# Changes to a nanobody against a Cof-family hydrolase

The target was a Cof-subfamily hydrolase (haloacid dehalogenase superfamily, subfamily IIB) from Erysipelotrichia.

Target sequence: MDIKIIFFDIDGTLKSFHNDGLTPGVIQALRQVQQRGIKIFIATGRAPYMMPHFDGVNFDGCLCFNGGYSYTKERVLYHNALDKQDIEQLIHNAKIMGEDVLVAGVKEMSATGLNKALEDYMSFAKLKITNYGDKHLQNVLDHDVYQLMVGTKEEQDAELLQGIKNLKVTRWWDCACDIVDKDCSKSQGISHVLEAYGYDRENVMAFGDGGNDMDMLAYAGMGVAMGNAKEKVKACANYVTDSVDDDGVVTALKHFHII

Starting nanobody, numbered sequentially along the chain: EVQLVESGGGLVQTGGSLRLSCTASGSISSFGFMGWYRQVPGTQYELVAGIFGSGSTHYEDSVKGRFTISRDNAKNTLYLQMNSLKPEDTGMYYCAGFYPYSQSESWGQGTQVTVSS

Modelled complex:
Amino acid sequence: MDIKIIFFDIDGTLKSFHNDGLTPGVIQALRQVQQRGIKIFIATGRAPYMMPHFDGVNFDGCLCFNGGYSYTKERVLYHNALDKQDIEQLIHNAKIMGEDVLVAGVKEMSATGLNKALEDYMSFAKLKITNYGDKHLQNVLDHDVYQLMVGTKEEQDAELLQGIKNLKVTRWWDCACDIVDKDCSKSQGISHVLEAYGYDRENVMAFGDGGNDMDMLAYAGMGVAMGNAKEKVKACANYVTDSVDDDGVVTALKHFHII
Amino acid sequence: EVQLVESGGGLVQTGGSLRLSCTASGSISSFGFMGWYRQVPGTQYELVAGIFGSGSTHYEDSVKGRFTISRDNAKNTLYLQMNSLKPEDTGMYYCAGFYPYSQSESWGQGTQVTVSS
């Protein structure tokens, strides 16, 4: 096994859901990984500006927006912004449905408005926007957009996507309708990072715990599910490690002699 | 993971009241949504009442005006005040918390509520 790069989800994988930082054990393990010339990347649905700062570790890069935008401190490795006409059509369809849309650019978010459904989504997601109103929305729309968010239910998806062929819905809660490029996924984002480095999927280790990690775990040459993951997520992985609360990342890295 | 433990269930007559409590082993502020669910005999869980981080609430139609959900972040406790109870409210009541972005959730083991005619 020749691991050259490791991808980590954040919540429930690198850190506990009720803590904001990495444990000393995880920090030391990640430093040892990097000392051996192995790259470490975050793989997340979060925007770049939602990325937590982890004291004691400098990740080699980030895969954001579930694979729509990947970068290192030196450069952008991959980006696939949503088509501008699709964004306009989506916002139009949502308006007809009486729904507001949260629009995520690479530097900031804005929204068409804050109807109750979107407010509930934002509260659940712990999202806040400080730049709100028509001018701020237009500023976001004048730049690349990577994700749209709506507080609608699955039964409304067909109406929301009417006339749109290059977007898809993904959900992490019944009314958390995230709209991404149809080809967007963590595994696709990883494949683009691998192209940038000339690596193969056999060189990839990936850690995750949630349903949105299943494709990444199955794609990686070594997929590792956290002990706190549900059985369906564990079934997608090559190995199941200890819980995030027991430094499961360290356990797996030692088990495979990565450190 | 935060553990949830329900209490306050029991036997009560029609028209009576109960207050359910759900105490967490850690901070409940990390949940984006918490709810009380009841299991109807025959397997399905039904959302009775829910509360978002903003304080916004949701109630099943059959309990509106009779049940009140609330939370105390300082005590890491979720409550369900159940008034004007009916035999149809009988069931096992579960506290659940849902984390944003991870499709991860925590569930308690349940507390039995029995409403006698």

None of these binders was made or assayed, so every structure and outcome below is a computed prediction.

## Round 1: glycine 32 to alanine

The first change added a methyl group to the nanobody's Gly32, a CDR1 residue that only grazed the target's Ser123 and Phe124.

Predicted binding moved downward, and the parent sequence was kept. The variant had no dependable binding pose from which to read contacts. In these surroundings, the methyl may have lacked room, or the loop may have needed glycine's flexibility.

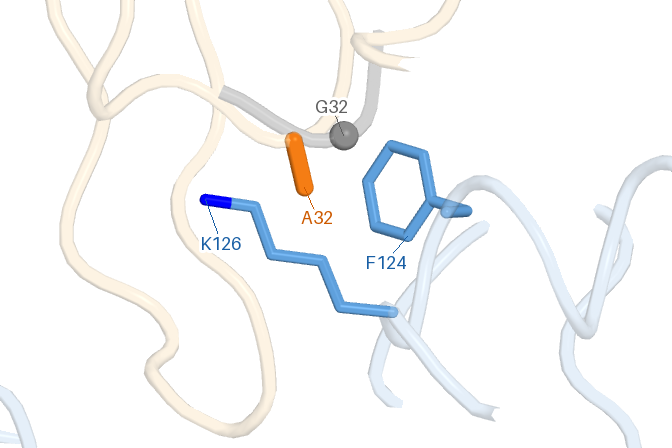
Glycine 32 to alanine near the target's Phe124 and Lys126, with the old side chain gray, the new one orange and target residues blue. Here and below, any dashes link polar atoms that lie close in one sampled model; the text follows the consensus of the predictions, so the two can differ.

## Round 2: serine 29 to threonine, glycine 32 to leucine, phenylalanine 33 to tryptophan

Three CDR1 residues grew at once. Ser29 had hydrogen-bonded through its backbone to the target's Lys126, Gly32 had brushed the target's Ser123 and Phe124, and Phe33 had rested against that same Phe124.

The model reported severely impaired binding, so all three changes were dropped. It could not place the variant reliably. Crowding around the target's Phe124 was a plausible cause, though no single change could be blamed.

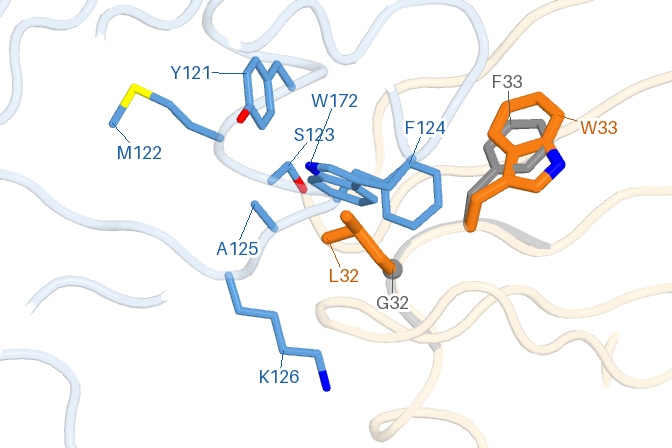
Glycine 32 to leucine and phenylalanine 33 to tryptophan, overlaid on the parent's pose beside target residues Tyr121 through Lys126 and Trp172.

## Round 3: glycine 32 to alanine, tyrosine 101 to phenylalanine

Alanine again replaced the lightly touching Gly32, while Tyr101 in CDR3 lost its hydroxyl. That tyrosine had lain against the target's Met50, Ala125 and Trp172.

One would expect this variant to bind far more weakly than the parent sequence, which stayed in place. Its pose was uncertain. The drop exceeded that for alanine alone, suggesting that losing the hydroxyl added a cost in this particular combination.

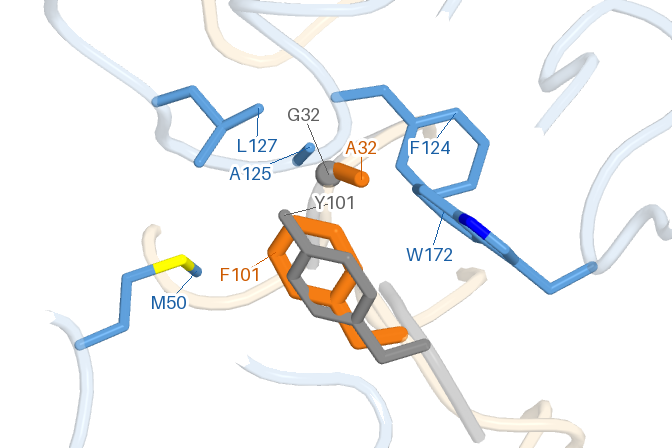
Tyrosine 101 to phenylalanine and glycine 32 to alanine, overlaid on the parent's pose with the target's Met50, Phe124, Ala125 and Trp172.

## Round 4: glycine 32 to threonine

This change put a branched, polar side chain on the nanobody's Gly32, at the edge of the target's Ser123 and Phe124.

The result was a much looser predicted binder, and it was discarded. No trustworthy pose emerged. Threonine branches right next to the backbone and fared worse than alanine, which was consistent with limited space here.

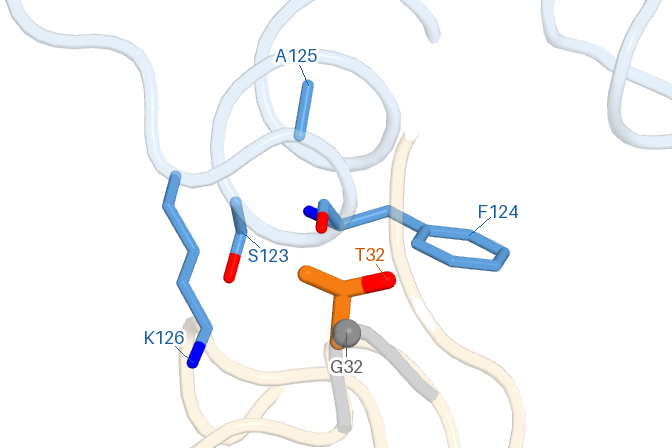
Glycine 32 to threonine, overlaid on the parent's pose near the target's Ser123, Phe124, Ala125 and Lys126.

## Round 5: tyrosine 99 to glycine

Tyr99 in CDR3 had packed against the target's Phe17. Glycine removed its side chain entirely.

Against the parent sequence, the prediction was far worse, and tyrosine was retained. The model settled on no clear arrangement. The likely cost was the lost contact between aromatic rings, perhaps compounded by a more mobile CDR3.

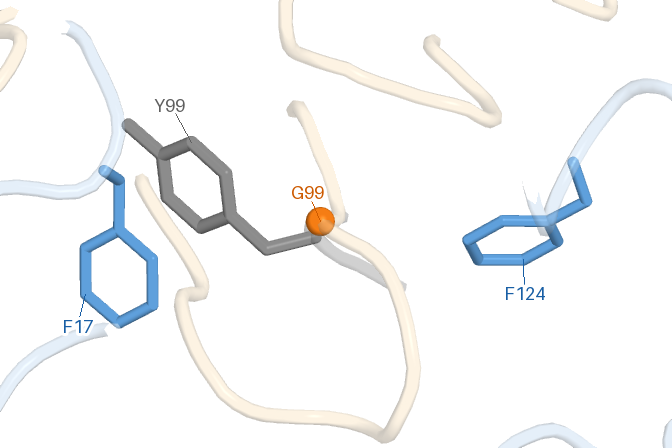
Tyrosine 99 to glycine, overlaid on the parent's pose with the target's Phe17 and Phe124.

## Round 6: glycine 32 to glutamine, glycine 53 to aspartate, glutamine 103 to methionine

These changes spanned all three CDRs. Gly32 had skimmed the target's Ser123 and Phe124, and Gly53 had just reached its Ser123. Gln103 had hydrogen-bonded to the target backbone at Arg171 and Gly211 and packed against Trp172 and Gly211.

Modelled binding worsened sharply, and nothing was carried forward. Without a reliable pose, the cause remained open. Both glycine replacements added bulk near the target's Ser123, and methionine could not reproduce glutamine's hydrogen bonds.

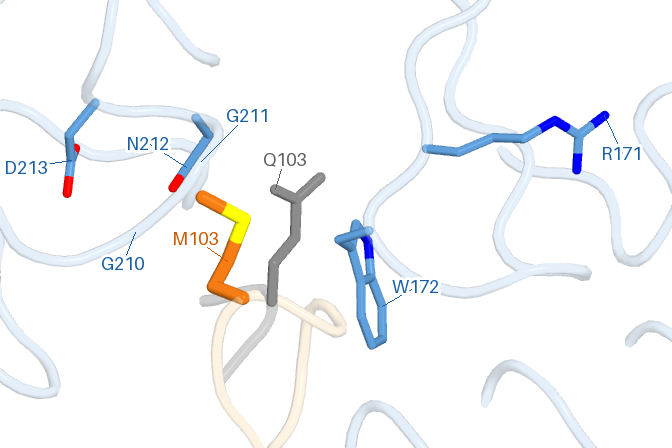
Glutamine 103 to methionine, overlaid on the parent's pose among the target's Arg171, Trp172, Gly210 and Gly211.

## Round 7: serine 102 to threonine

Ser102 in CDR3 had sat against the target's Phe17. Threonine kept its hydroxyl and added a methyl.

Predicted binding fell steeply, so serine stayed. The variant could not be positioned with confidence, and the contacts did not explain so large an effect. A branched residue may have fitted this part of the loop poorly.

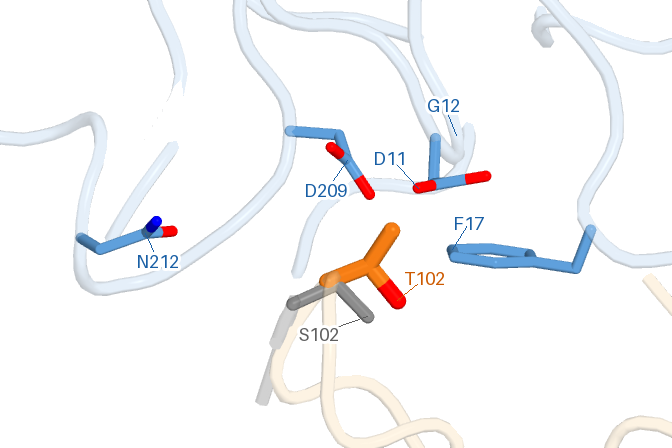
Serine 102 to threonine, overlaid on the parent's pose near the target's Asp11, Phe17 and Asp209.

## Round 8: tyrosine 99 to arginine

The nanobody's Tyr99, whose ring met the target's Phe17, was exchanged for a long, positively charged residue.

The model indicated greatly impaired binding, and the change was set aside. Again there was no dependable pose. Taken with the glycine variant, this suggested that the position benefited from an aromatic ring, which length alone could not replace.

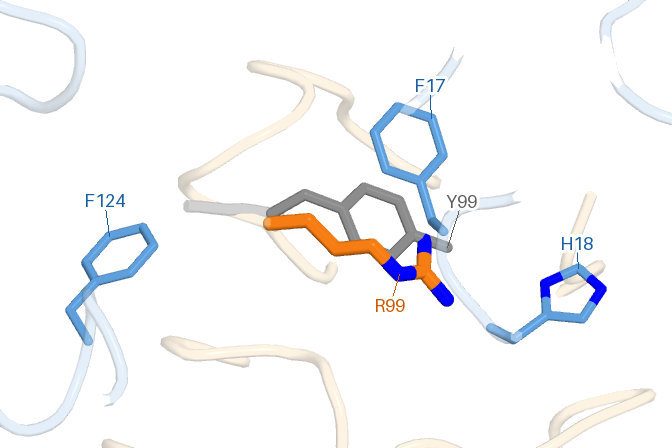
Tyrosine 99 to arginine, overlaid on the parent's pose with the target's Phe17, His18 and Phe124.

## Round 9: phenylalanine 98 to tyrosine

Phe98 in CDR3 had pressed against the target's Phe124. The change added a hydroxyl at the tip of its ring.

This variant would be expected to bind more weakly than the parent sequence, which was kept. Its placement was unresolved. One possibility was that a longer, more polar side chain suited this hydrophobic spot poorly.

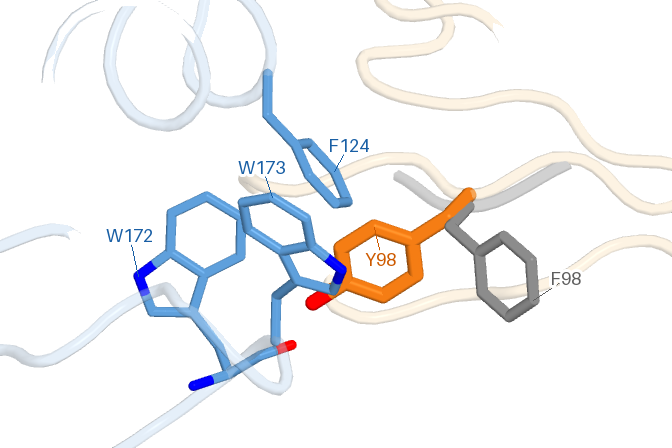
Phenylalanine 98 to tyrosine, overlaid on the parent's pose beside the target's Phe124, Trp172 and Trp173.

## Round 10: phenylalanine 33 to leucine, glutamine 103 to aspartate

Both side chains became smaller. Phe33 in CDR1 had contacted the target's Phe124. Gln103 in CDR3 had lain along the target's Trp172 and Gly211, with hydrogen bonds to the backbone of Arg171 and Gly211.

The pair gave a tighter predicted binder, which became the parent sequence. Leu33 still met the target's Phe124 and also reached Trp173. Asp103 kept a hydrogen bond to the target's Gly211 backbone and packed against Gly210, giving up Arg171 and Trp172. Leucine may have fitted better between the aromatic rings, and aspartate is well suited to accepting backbone hydrogen bonds, but neither change was tested alone.

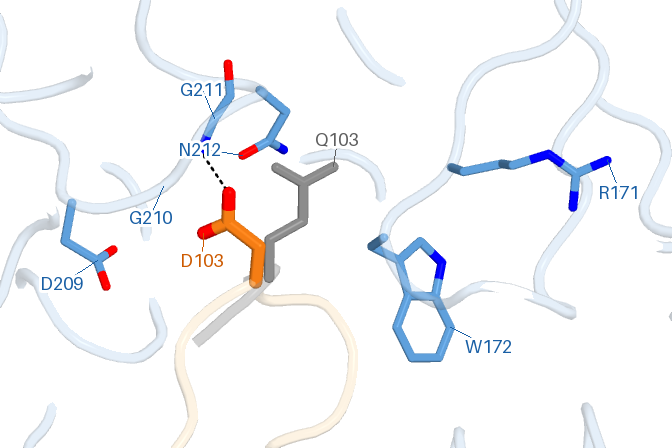
Glutamine 103 to aspartate among the target's Arg171, Trp172, Gly210 and Gly211.

## Round 11: glycine 32 to alanine

Alanine was tried next to the new Leu33. In this parent, the nanobody's Gly32 made glancing contact with the target's Ser123, Phe124 and Lys126.

The computed outcome was worse than for the parent sequence, so glycine remained. No convincing pose was found. Shrinking the neighboring residue had apparently not been enough to accommodate alanine.

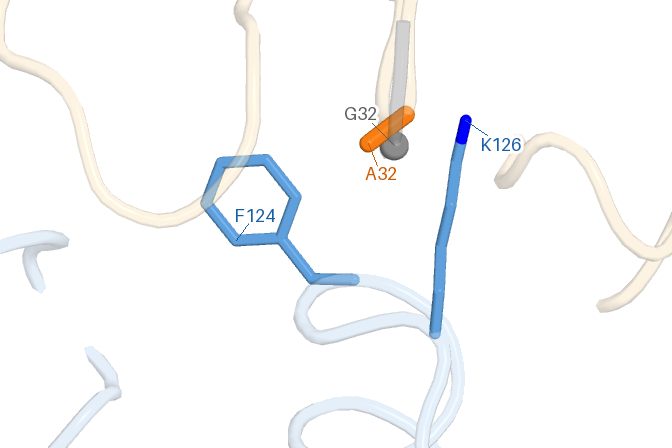
Glycine 32 to alanine near the target's Phe124 and Lys126.

## Round 12: serine 30 to tyrosine

In the parent sequence, Ser30 of CDR1 had hydrogen-bonded to the backbone of the target's Phe17. Tyrosine put a large ring in its place.

Predicted binding held about level, and the change was not adopted. Tyr30 spread over the target's Phe17, His18 and Asn19, and its backbone hydrogen-bonded to Lys126. These gains may simply have offset the lost serine bond.

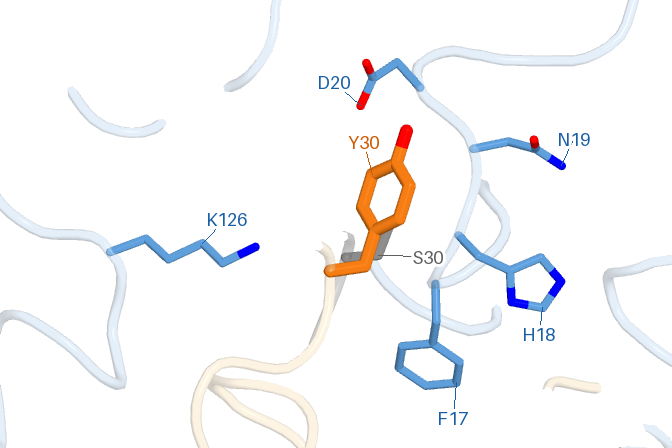
Serine 30 to tyrosine beside the target's Phe17, His18, Asn19 and Lys126.

## Round 13: phenylalanine 98 to alanine, tyrosine 101 to phenylalanine, glutamate 105 to arginine

All three changes lay in CDR3. Phe98 had touched the target's Phe124. Tyr101 had packed against the target's Met50, Ala125 and Trp172 and hydrogen-bonded to the Ala125 backbone. Glu105 had formed a salt bridge with the target's Lys230.

Predicted binding moved upward, and this variant became the parent sequence. Ala98 still contacted the target's Phe124. Phe101 kept the target's Met50 and Ala125 and reached Asp11 and Arg46, losing Trp172 and the hydrogen bond. Arg105 traded the salt bridge for a hydrogen bond to the target's Trp172 backbone.

Elsewhere, the nanobody's Tyr37 gained packing and a hydrogen bond with the target's Asp174, and its Ser56 bonded to Asp120, while its Ser30 let go of Phe17. Such scattered shifts suggested that the nanobody had settled differently, although the credit could not be divided among the changes.

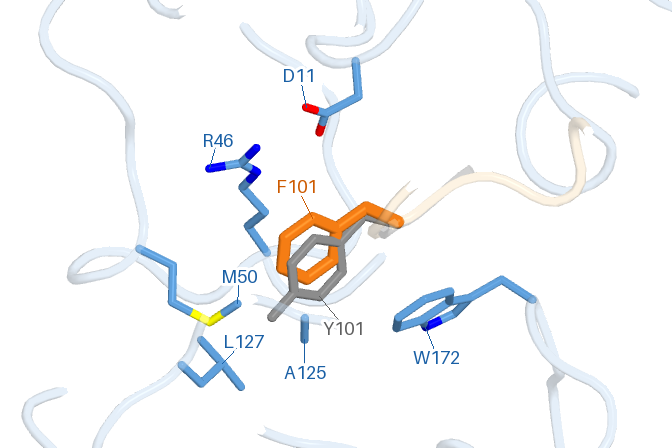
Tyrosine 101 to phenylalanine among the target's Asp11, Arg46, Met50, Ala125 and Trp172.

## Round 14: phenylalanine 101 to arginine, aspartate 103 to leucine

In CDR3, a nonpolar residue became charged and a charged one became nonpolar. Phe101 had nestled against the target's Asp11, Arg46, Met50 and Ala125, and Asp103 had bonded to the target's Gly211 backbone.

The model showed impaired binding, and both changes were dropped. Arg101 touched only the target's Ala125 and Trp172, and Leu103 leaned on Trp172 with no hydrogen bond. The nanobody's Tyr37 and Ser56 also lost their links to the target's Asp174 and Asp120. Losing the ring near Met50, the polar anchor at Gly211, or both could have accounted for the decline.

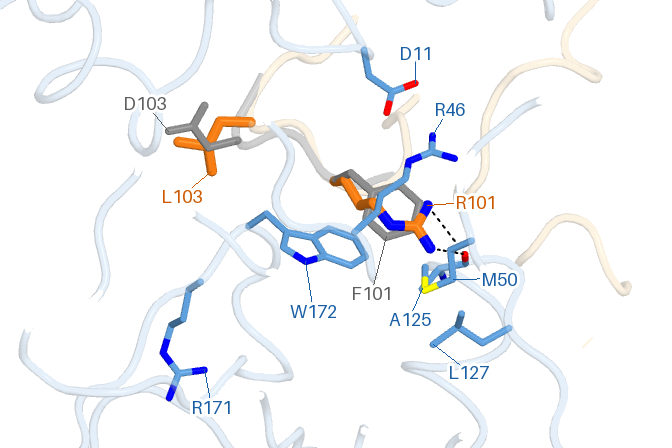
Phenylalanine 101 to arginine and aspartate 103 to leucine, with the target's Asp11, Arg46, Met50, Ala125 and Trp172.

## Round 15: glycine 32 to alanine

This change was now made in the parent carrying Leu33, Ala98, Phe101, Asp103 and Arg105. Its Gly32 was only faintly in contact with the target's Phe124.

One would expect this variant to bind more tightly than the parent sequence, and it was adopted. Ala32 packed against the target's Phe124. The nanobody's His58 gained a hydrogen bond to the target's Asp120 as Ser56 lost its own, Pro100 gained contact with the target's Trp172, and Tyr37 stopped packing on Asp174 while keeping its hydrogen bond.

The same change had lowered predicted binding in rounds 1 and 11, so its value depended on the changes from round 13. Removing the ring at position 98, which also faced the target's Phe124, may have made room for the methyl, but this was not isolated.

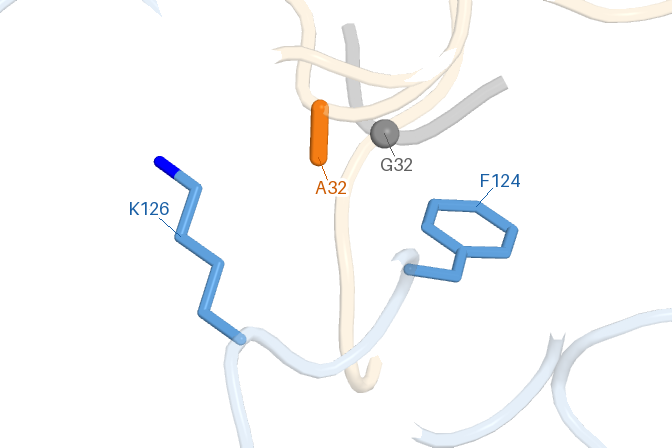
Glycine 32 to alanine with the target's Phe124 and Lys126.

## The final design

The round 15 variant was the best overall, with a confidently modelled interface and far better predicted binding than the starting nanobody. It carried Ala32, Leu33, Ala98, Phe101, Asp103 and Arg105.

Final sequence: EVQLVESGGGLVQTGGSLRLSCTASGSISSFALMGWYRQVPGTQYELVAGIFGSGSTHYEDSVKGRFTISRDNAKNTLYLQMNSLKPEDTGMYYCAGAYPFSDSRSWGQGTQVTVSS

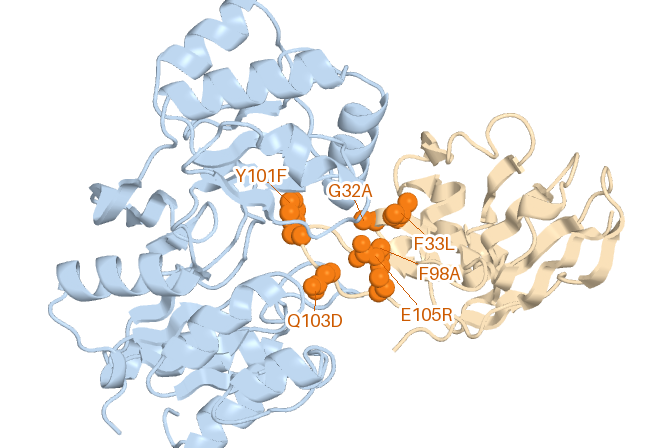
The whole final complex, with the target pale blue, the nanobody pale orange and side chains that differ from the start shown as orange spheres.

## What this target wants from a binder

The predictions favored compact, nonpolar side chains around the target's Phe124, supplied by the nanobody's Ala32, Leu33, Ala98 and Pro100. Alanine at position 32 paid off only after CDR3 had been altered. The nanobody's Phe52 and Leu47 extended this hydrophobic surface to the target's Trp173.

Aromatic rings were favored at nanobody position 99, against the target's Phe17, and at position 101, which ended up against the target's Arg46, Met50, Ala125 and Trp172. Polar contacts completed the modelled interface, with the nanobody's Tyr37, His58, Glu60 and Arg105 meeting the target's Asp174, Asp120, Lys153 and Trp172 backbone, respectively. Aspartate was carried forward at position 103, though it was not among the final contacts.

The predictions disfavored anything larger than alanine at nanobody position 32, tyrosine at 98, glycine or arginine at 99, and threonine at 102. Tryptophan at 33, aspartate at 53, arginine at 101, and methionine or leucine at 103 appeared only in unfavorable combinations, so the evidence against each was weaker.